Binder replacements against the Sphingomonas UPF0235 protein D3876_05200

Target sequence: MAVWRADAKGITVSVRVTPRASRDAVLEPKGGWLPVRLRAPPVEGAANGALVRFLASALDLPRRDVMIRSGEAARLKHVRLEGDPERLAEALERLYRASP

Starting minibinder: LHGKISKALELNIKINELYAIVQFLEAEKQEILSKYGGIKEGKKAAKDITKRINSIFDVLDVLEDEQAAIRKEVKKEAPPEIVKALNSALQ

A model of the two together, with the target as the first chain:
Amino acid sequence: MAVWRADAKGITVSVRVTPRASRDAVLEPKGGWLPVRLRAPPVEGAANGALVRFLASALDLPRRDVMIRSGEAARLKHVRLEGDPERLAEALERLYRASP
Amino acid sequence: LHGKISKALELNIKINELYAIVQFLEAEKQEILSKYGGIKEGKKAAKDITKRINSIFDVLDVLEDEQAAIRKEVKKEAPPEIVKALNSALQ
């Protein structure tokens, strides 16, 4: 049901990445994953860097607190977010509810 | 209008089938990594599954974009109760 798991130090999010999108956005969860659209090209390093920068900016985190834990070459990634888990979960929900 | 609704529903069937395949493949990938992730054969099998999943998402991107475009057109043309019914059916 939930697309992230929390612990005392943060959350780990299951993310589906779509590169070459018209805008960076977090969309409503589907299939057990949080869809994230990125303008970045489908080149692994560029897409991964864009994912980290987008989530860090959108969640008001330092870049070092956003890490790709698994799936560096995959469309499905597990992303670690360090910080207050309740704040981060609420911020993620606001992001996809705000998306049209 | 009826043709657009029918097409969105047809796309939804295929989209749901592809998501079910992705969910199955991701579960297989995670089991392989849990049992065999420390050896070359397990790493290779997981990488091959990743390539299959990525290819399915390339198809899903196309289908979901087509369905989204149709849903926009229906939202402009149809009464709100028809739009709500379509959205519910496509969940």

All structures and binding effects described here are computed, not measured.

What do K29W and D61Q do to the starting binder? K29 grazes target A74, while D61 forms salt bridges with target R16 and R75 and rests against T18. Predicted affinity falls sharply, and no reliable pose emerges. Glutamine lacks the charge that paired with the arginines, a likely cost, though the bulky tryptophan may contribute.

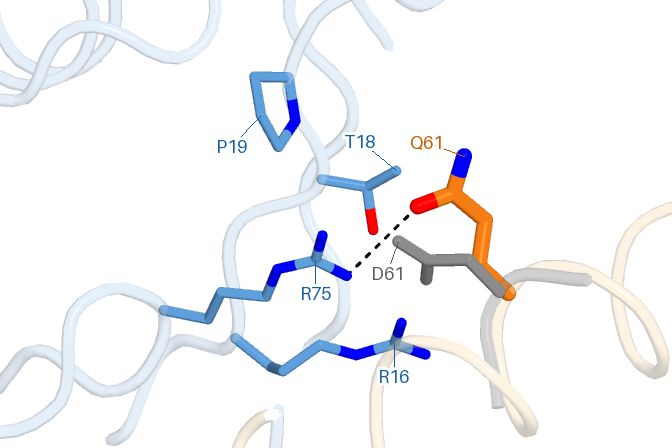
D61Q near target R16, T18 and R75, with the old side chain gray, the new one orange and target residues blue. Dashes in these pictures mark polar contacts in a single prediction; the discussion ignores those that don't recur across predictions.

How do F57W and D58E fare? In the binder's second helix, F57 lies against target R16, R75 and L76, and D58 pairs with R75. The replacements are predicted to destabilize the complex severely, leaving its arrangement uncertain. Both enlarge the side chain, which may crowd the area around R75.

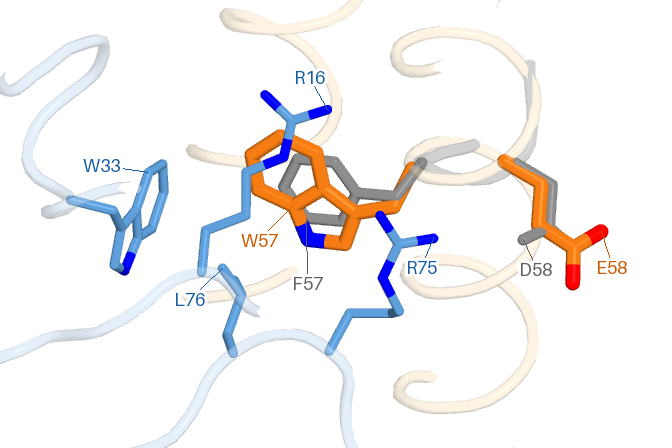
F57W and D58E, overlaid on the earlier pose, with target R16, W33, R75 and L76.

What follows from I15M, Y19M and E64I? In the first helix, I15 brushes target K30, and Y19 hydrogen-bonds to R16 while leaning on K30 and G31. E64 pairs with target R16. The set is predicted to be very damaging and gives no dependable pose. Removing both a hydroxyl and an acid from around R16 may be the reason.

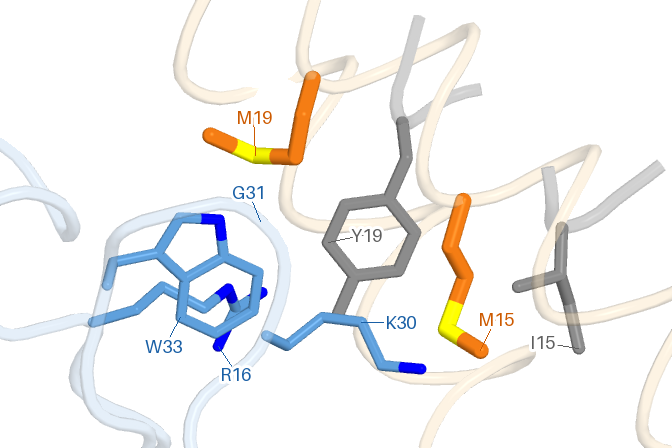
Y19M and I15M with target R16, K30, G31 and W33.

What about Q30F, I53L and D58S? Q30 has no lasting target contact, I53 sits against target L76, and D58 pairs with R75. Predicted affinity is essentially unchanged, so the starting binder remains the working design. None of the new residues holds a steady contact, but binder N12 gains a hydrogen bond to target K30, and E64 a salt bridge to R37. These may offset the losses, and the D58 salt bridge appears dispensable here.

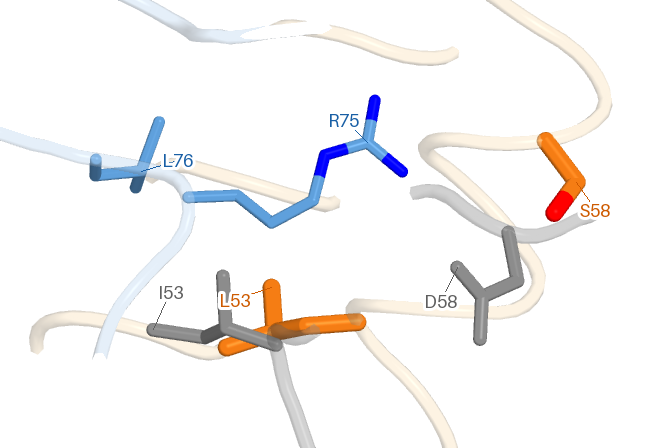
D58S and I53L with target R75 and L76.

How does the complex respond to Y19R, I53Q and D65N? Y19 bonds to target R16, I53 touches L76, and D65 forms a salt bridge with R37. The combination is predicted to be advantageous and becomes the working design. R19 lies along target K30, G31 and W33, although its charge is close to R16, while Q53 and N65 only skim their former partners. Binder E26 gains a hydrogen bond to target H78, and F57 reaches W33. The added packing on W33 may help, but no single replacement can be credited.

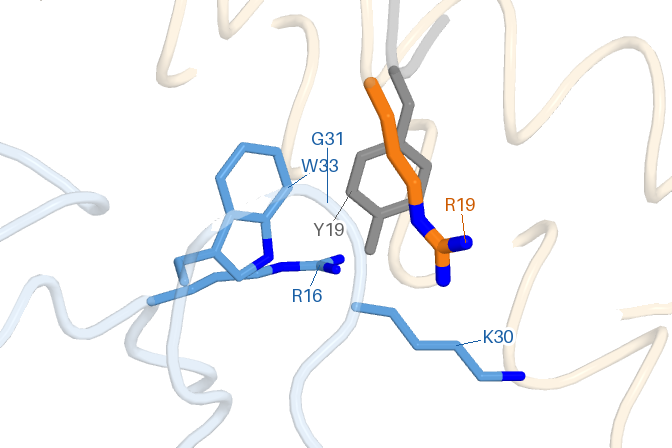
Y19R with target R16, K30, G31 and W33.

What happens with L9F, E26Q and F57L? L9 has no steady partner, E26 contacts target L76 and H78, and F57 touches R16, W33, R75 and L76. Predicted affinity rises, and all three join the working design. F9 still makes no lasting contact, Q26 settles against target W33, and binder Q23 hydrogen-bonds to that tryptophan. L57 keeps the packing on target R16, R75 and L76 and adds a backbone hydrogen bond to R75. A smaller hydrophobic residue may let the helix sit more snugly.

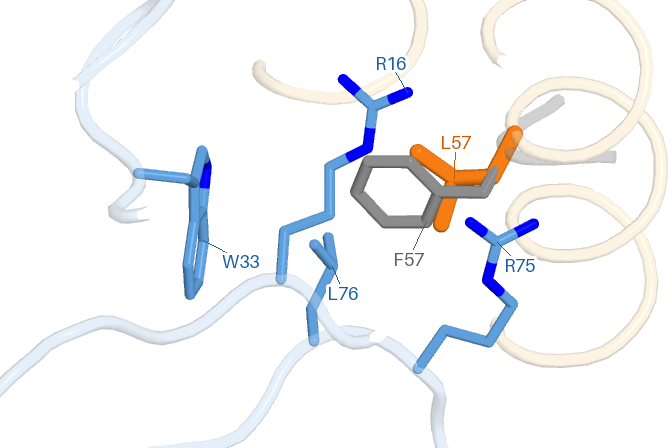
F57L with target R16, W33, R75 and L76.

What comes of K29Q, D58E and D61E? K29 grazes target A74, D58 pairs with R75, and D61 bridges R16 and R75 while hydrogen-bonding to T18. This round is predicted to destabilize the complex greatly, with no trustworthy pose. Both acids keep their charge but grow by a carbon, suggesting that reach matters as well as charge.

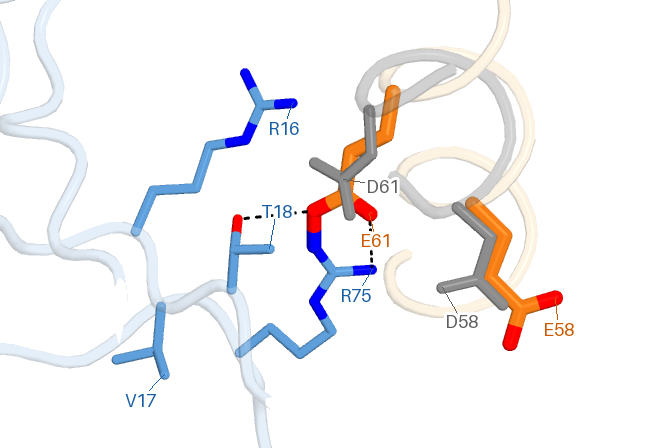
D61E and D58E with target R16, T18 and R75.

Where do N54R, L57R and E64K lead? N54 rests on target R75, L57 against R16, R75 and L76, and E64 pairs with R16. Predicted affinity drops steeply, and the binder finds no clear placement. The added positive charges would face target arginines, so repulsion is a likely cause.

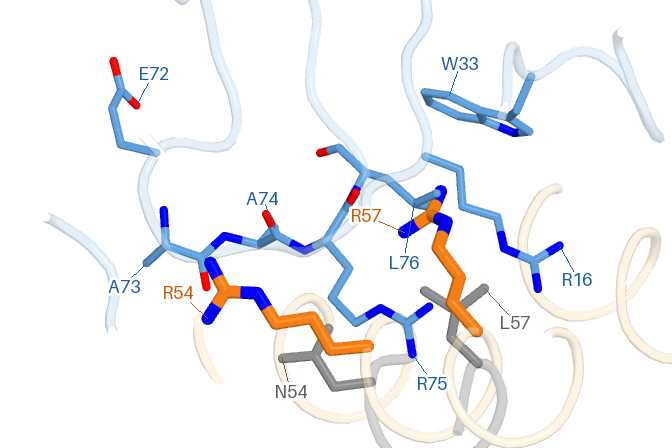
L57R and N54R, overlaid on the earlier pose, with target R16, R75 and L76.

What is the effect of K29S, L57F and L60Y? K29 and L60 lightly touch target A74 and R16, respectively, and L57 nestles against R16, R75 and L76. The trio is predicted to be highly damaging, and no reliable pose results. Earlier designs accommodated F57, so suspicion falls on the other replacements or on crowding between the neighboring rings of F57 and Y60.

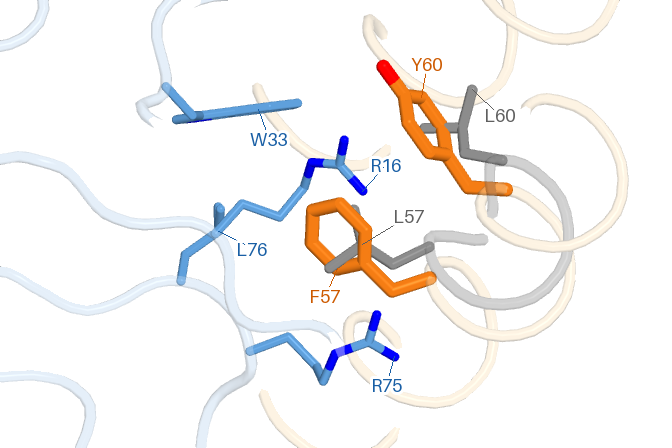
L57F and L60Y with target R16, W33, R75 and L76.

How do N54E, D58Q and E64Q play out? N54 and D58 meet target R75, and E64 pairs with R16. Predicted affinity falls a long way, and the pose is unresolved. Losing both salt bridges together may be too costly, with a new acid at position 54 unable to compensate.

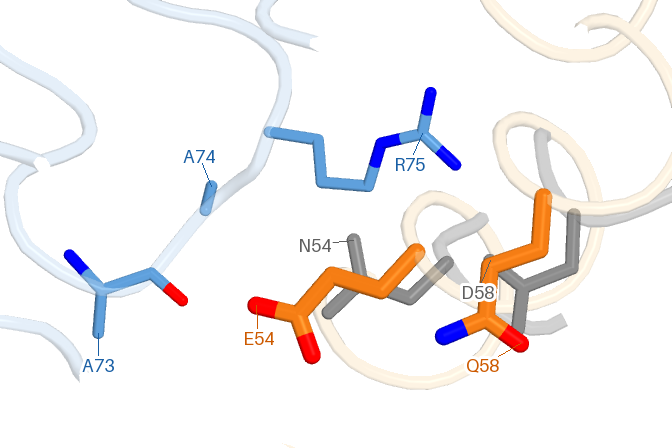
N54E and D58Q, overlaid on the earlier pose, with target A73, A74 and R75.

And L60P, D61E and E64R? All three original residues meet target R16, L60 only faintly, and D61 also engages T18 and R75. The replacements are predicted to destabilize the complex badly, and no convincing pose is found. Proline can disrupt the helix, glutamate shifts the acid, and arginine may repel R16, so any could be responsible.

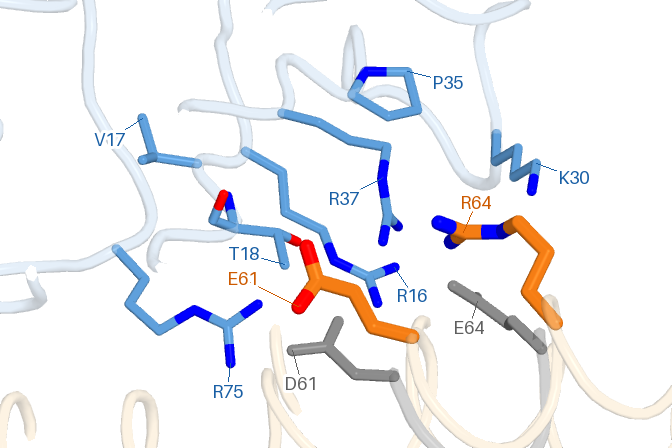
D61E and E64R, overlaid on the earlier pose, with target R16, T18, R37 and R75.

What do R19Y and Q23N bring? R19 lies on target K30 near the like-charged R16, and Q23 packs against and hydrogen-bonds to W33. Predicted affinity rises greatly, and the pair enters the working design. The restored tyrosine hydrogen-bonds to target R16 and packs against R16, K30, G31 and W33, while N23 bonds to W33 and the G31 backbone. Binder N12, I15 and N16 also engage target K30. Relief of repulsion and a closer fit of the first helix probably combine, so the earlier gain may have come despite R19.

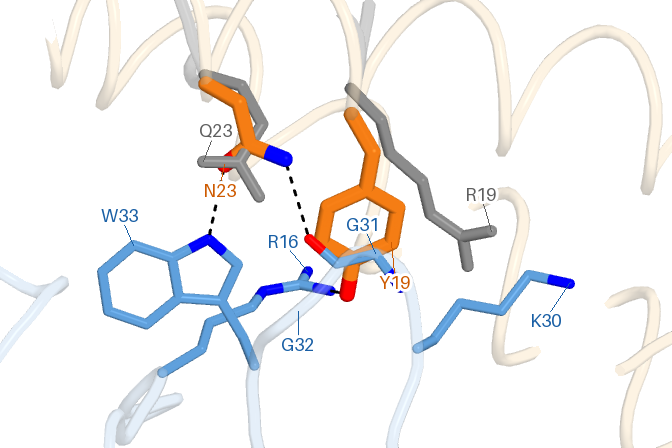
R19Y and Q23N with target R16, K30, G31 and W33.

What changes with Q26Y and D61E? Q26 rests on target W33, and D61 holds R16, T18 and R75. The pair is predicted to be very damaging. Y26 spreads over target W33, L76 and H78 and hydrogen-bonds to H78, but E61 loses the salt bridges and only grazes R16, T18 and R37. The longer acid is the likelier culprit, since it seems unable to adopt aspartate's geometry.

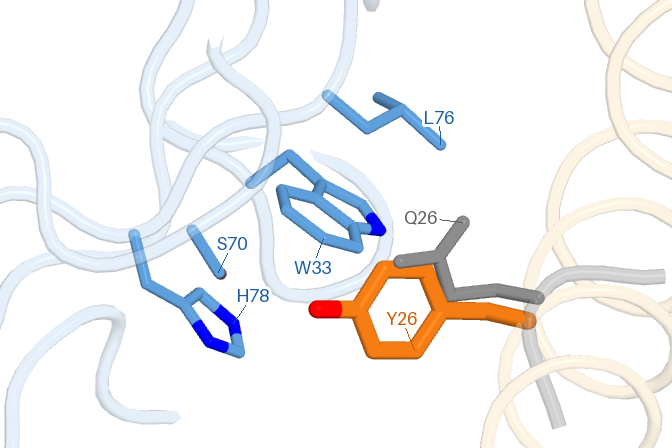
Q26Y with target W33, L76 and H78.

How do Y19T, Q53R and D61H turn out? Y19 spans target R16, K30, G31 and W33, Q53 skims L76, and D61 bridges R16 and R75. Predicted affinity plunges, and the pose becomes uncertain. Threonine probably cannot cover the ring's footprint, and histidine offers the arginines no negative charge.

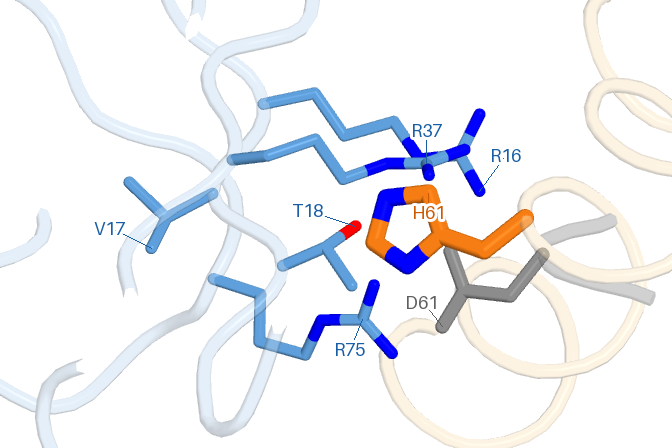
D61H, overlaid on the earlier pose, with target R16, T18, R37 and R75.

What results from L60D and E64Q? L60 packs against target R16, and E64 forms a salt bridge with it. The pair is predicted to destabilize the complex markedly. D60 makes its own salt bridge to R16, while Q64 scarcely reaches R16 or K30, and binder Y19 stops packing on R16. The contacts do not fully explain the drop, though the relocated acid may pull that arginine out of position.

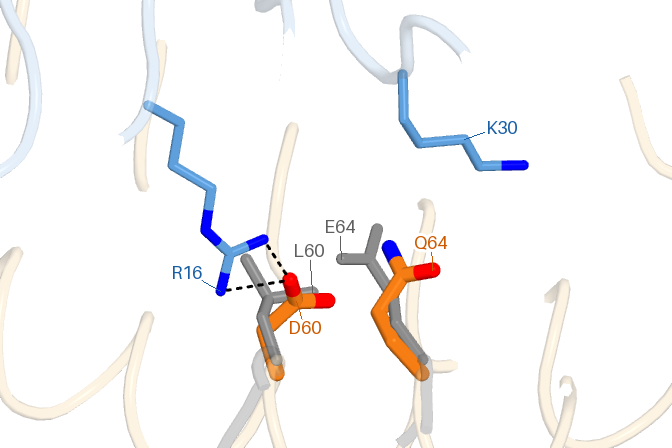
E64Q and L60D with target R16 and K30.

What about L60I and E64S? The original leucine and glutamate again both contact target R16. These replacements are predicted to be tolerated, with no clear gain, so the working design stays. I60 only brushes R16 and S64 has no steady partner. The E64 salt bridge thus seems dispensable in this setting, which points toward D60 as a problem in the previous round.

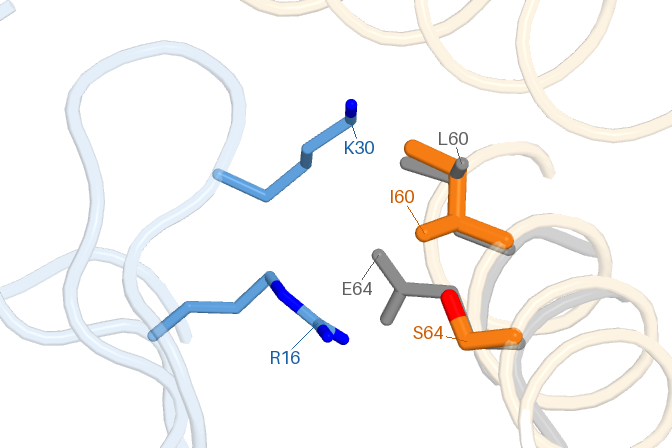
E64S and L60I with target R16 and K30.

The best design overall carries L9F, Q23N, E26Q, I53Q, F57L and D65N, with Y19 restored. Its predicted affinity is far above that of the starting binder, and its interface is modelled with confidence.

Final minibinder: LHGKISKAFELNIKINELYAIVNFLQAEKQEILSKYGGIKEGKKAAKDITKRQNSILDVLDVLENEQAAIRKEVKKEAPPEIVKALNSALQ

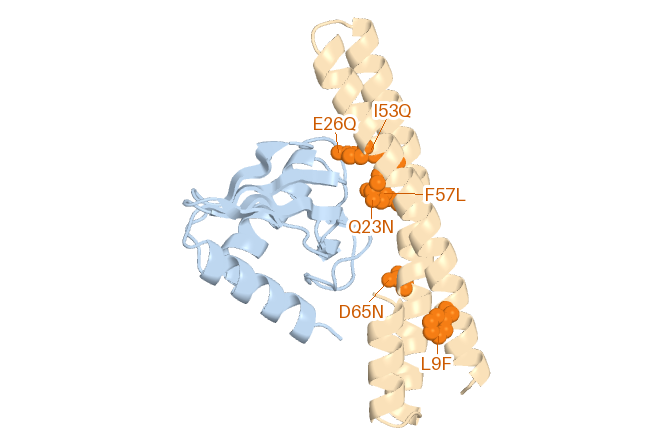
The final complex, with the target pale blue, the binder pale orange and side chains that differ from the start as orange spheres.

What does this target want from a binder? The predictions favor a short acid at binder position 61, bridging target R16 and R75 and bonding to T18. Every variant that replaced this aspartate fared far worse, even with glutamate, although each carried other replacements too. Nearby, they favor leucine at 57 against target R16, R75 and L76, and a modest aliphatic side chain at 60. Binder D58 and E64 add salt bridges, but each could become serine in one combination.

On the first helix, the predictions favor tyrosine at 19 together with asparagine at 23, engaging target R16 and the stretch from K30 to W33. Binder N12, I15 and N16 support them at target K30, and Q26 at W33. They argue against positive charges facing the target's arginines, extra bulk around 57 and 60, and proline or aspartate at 60.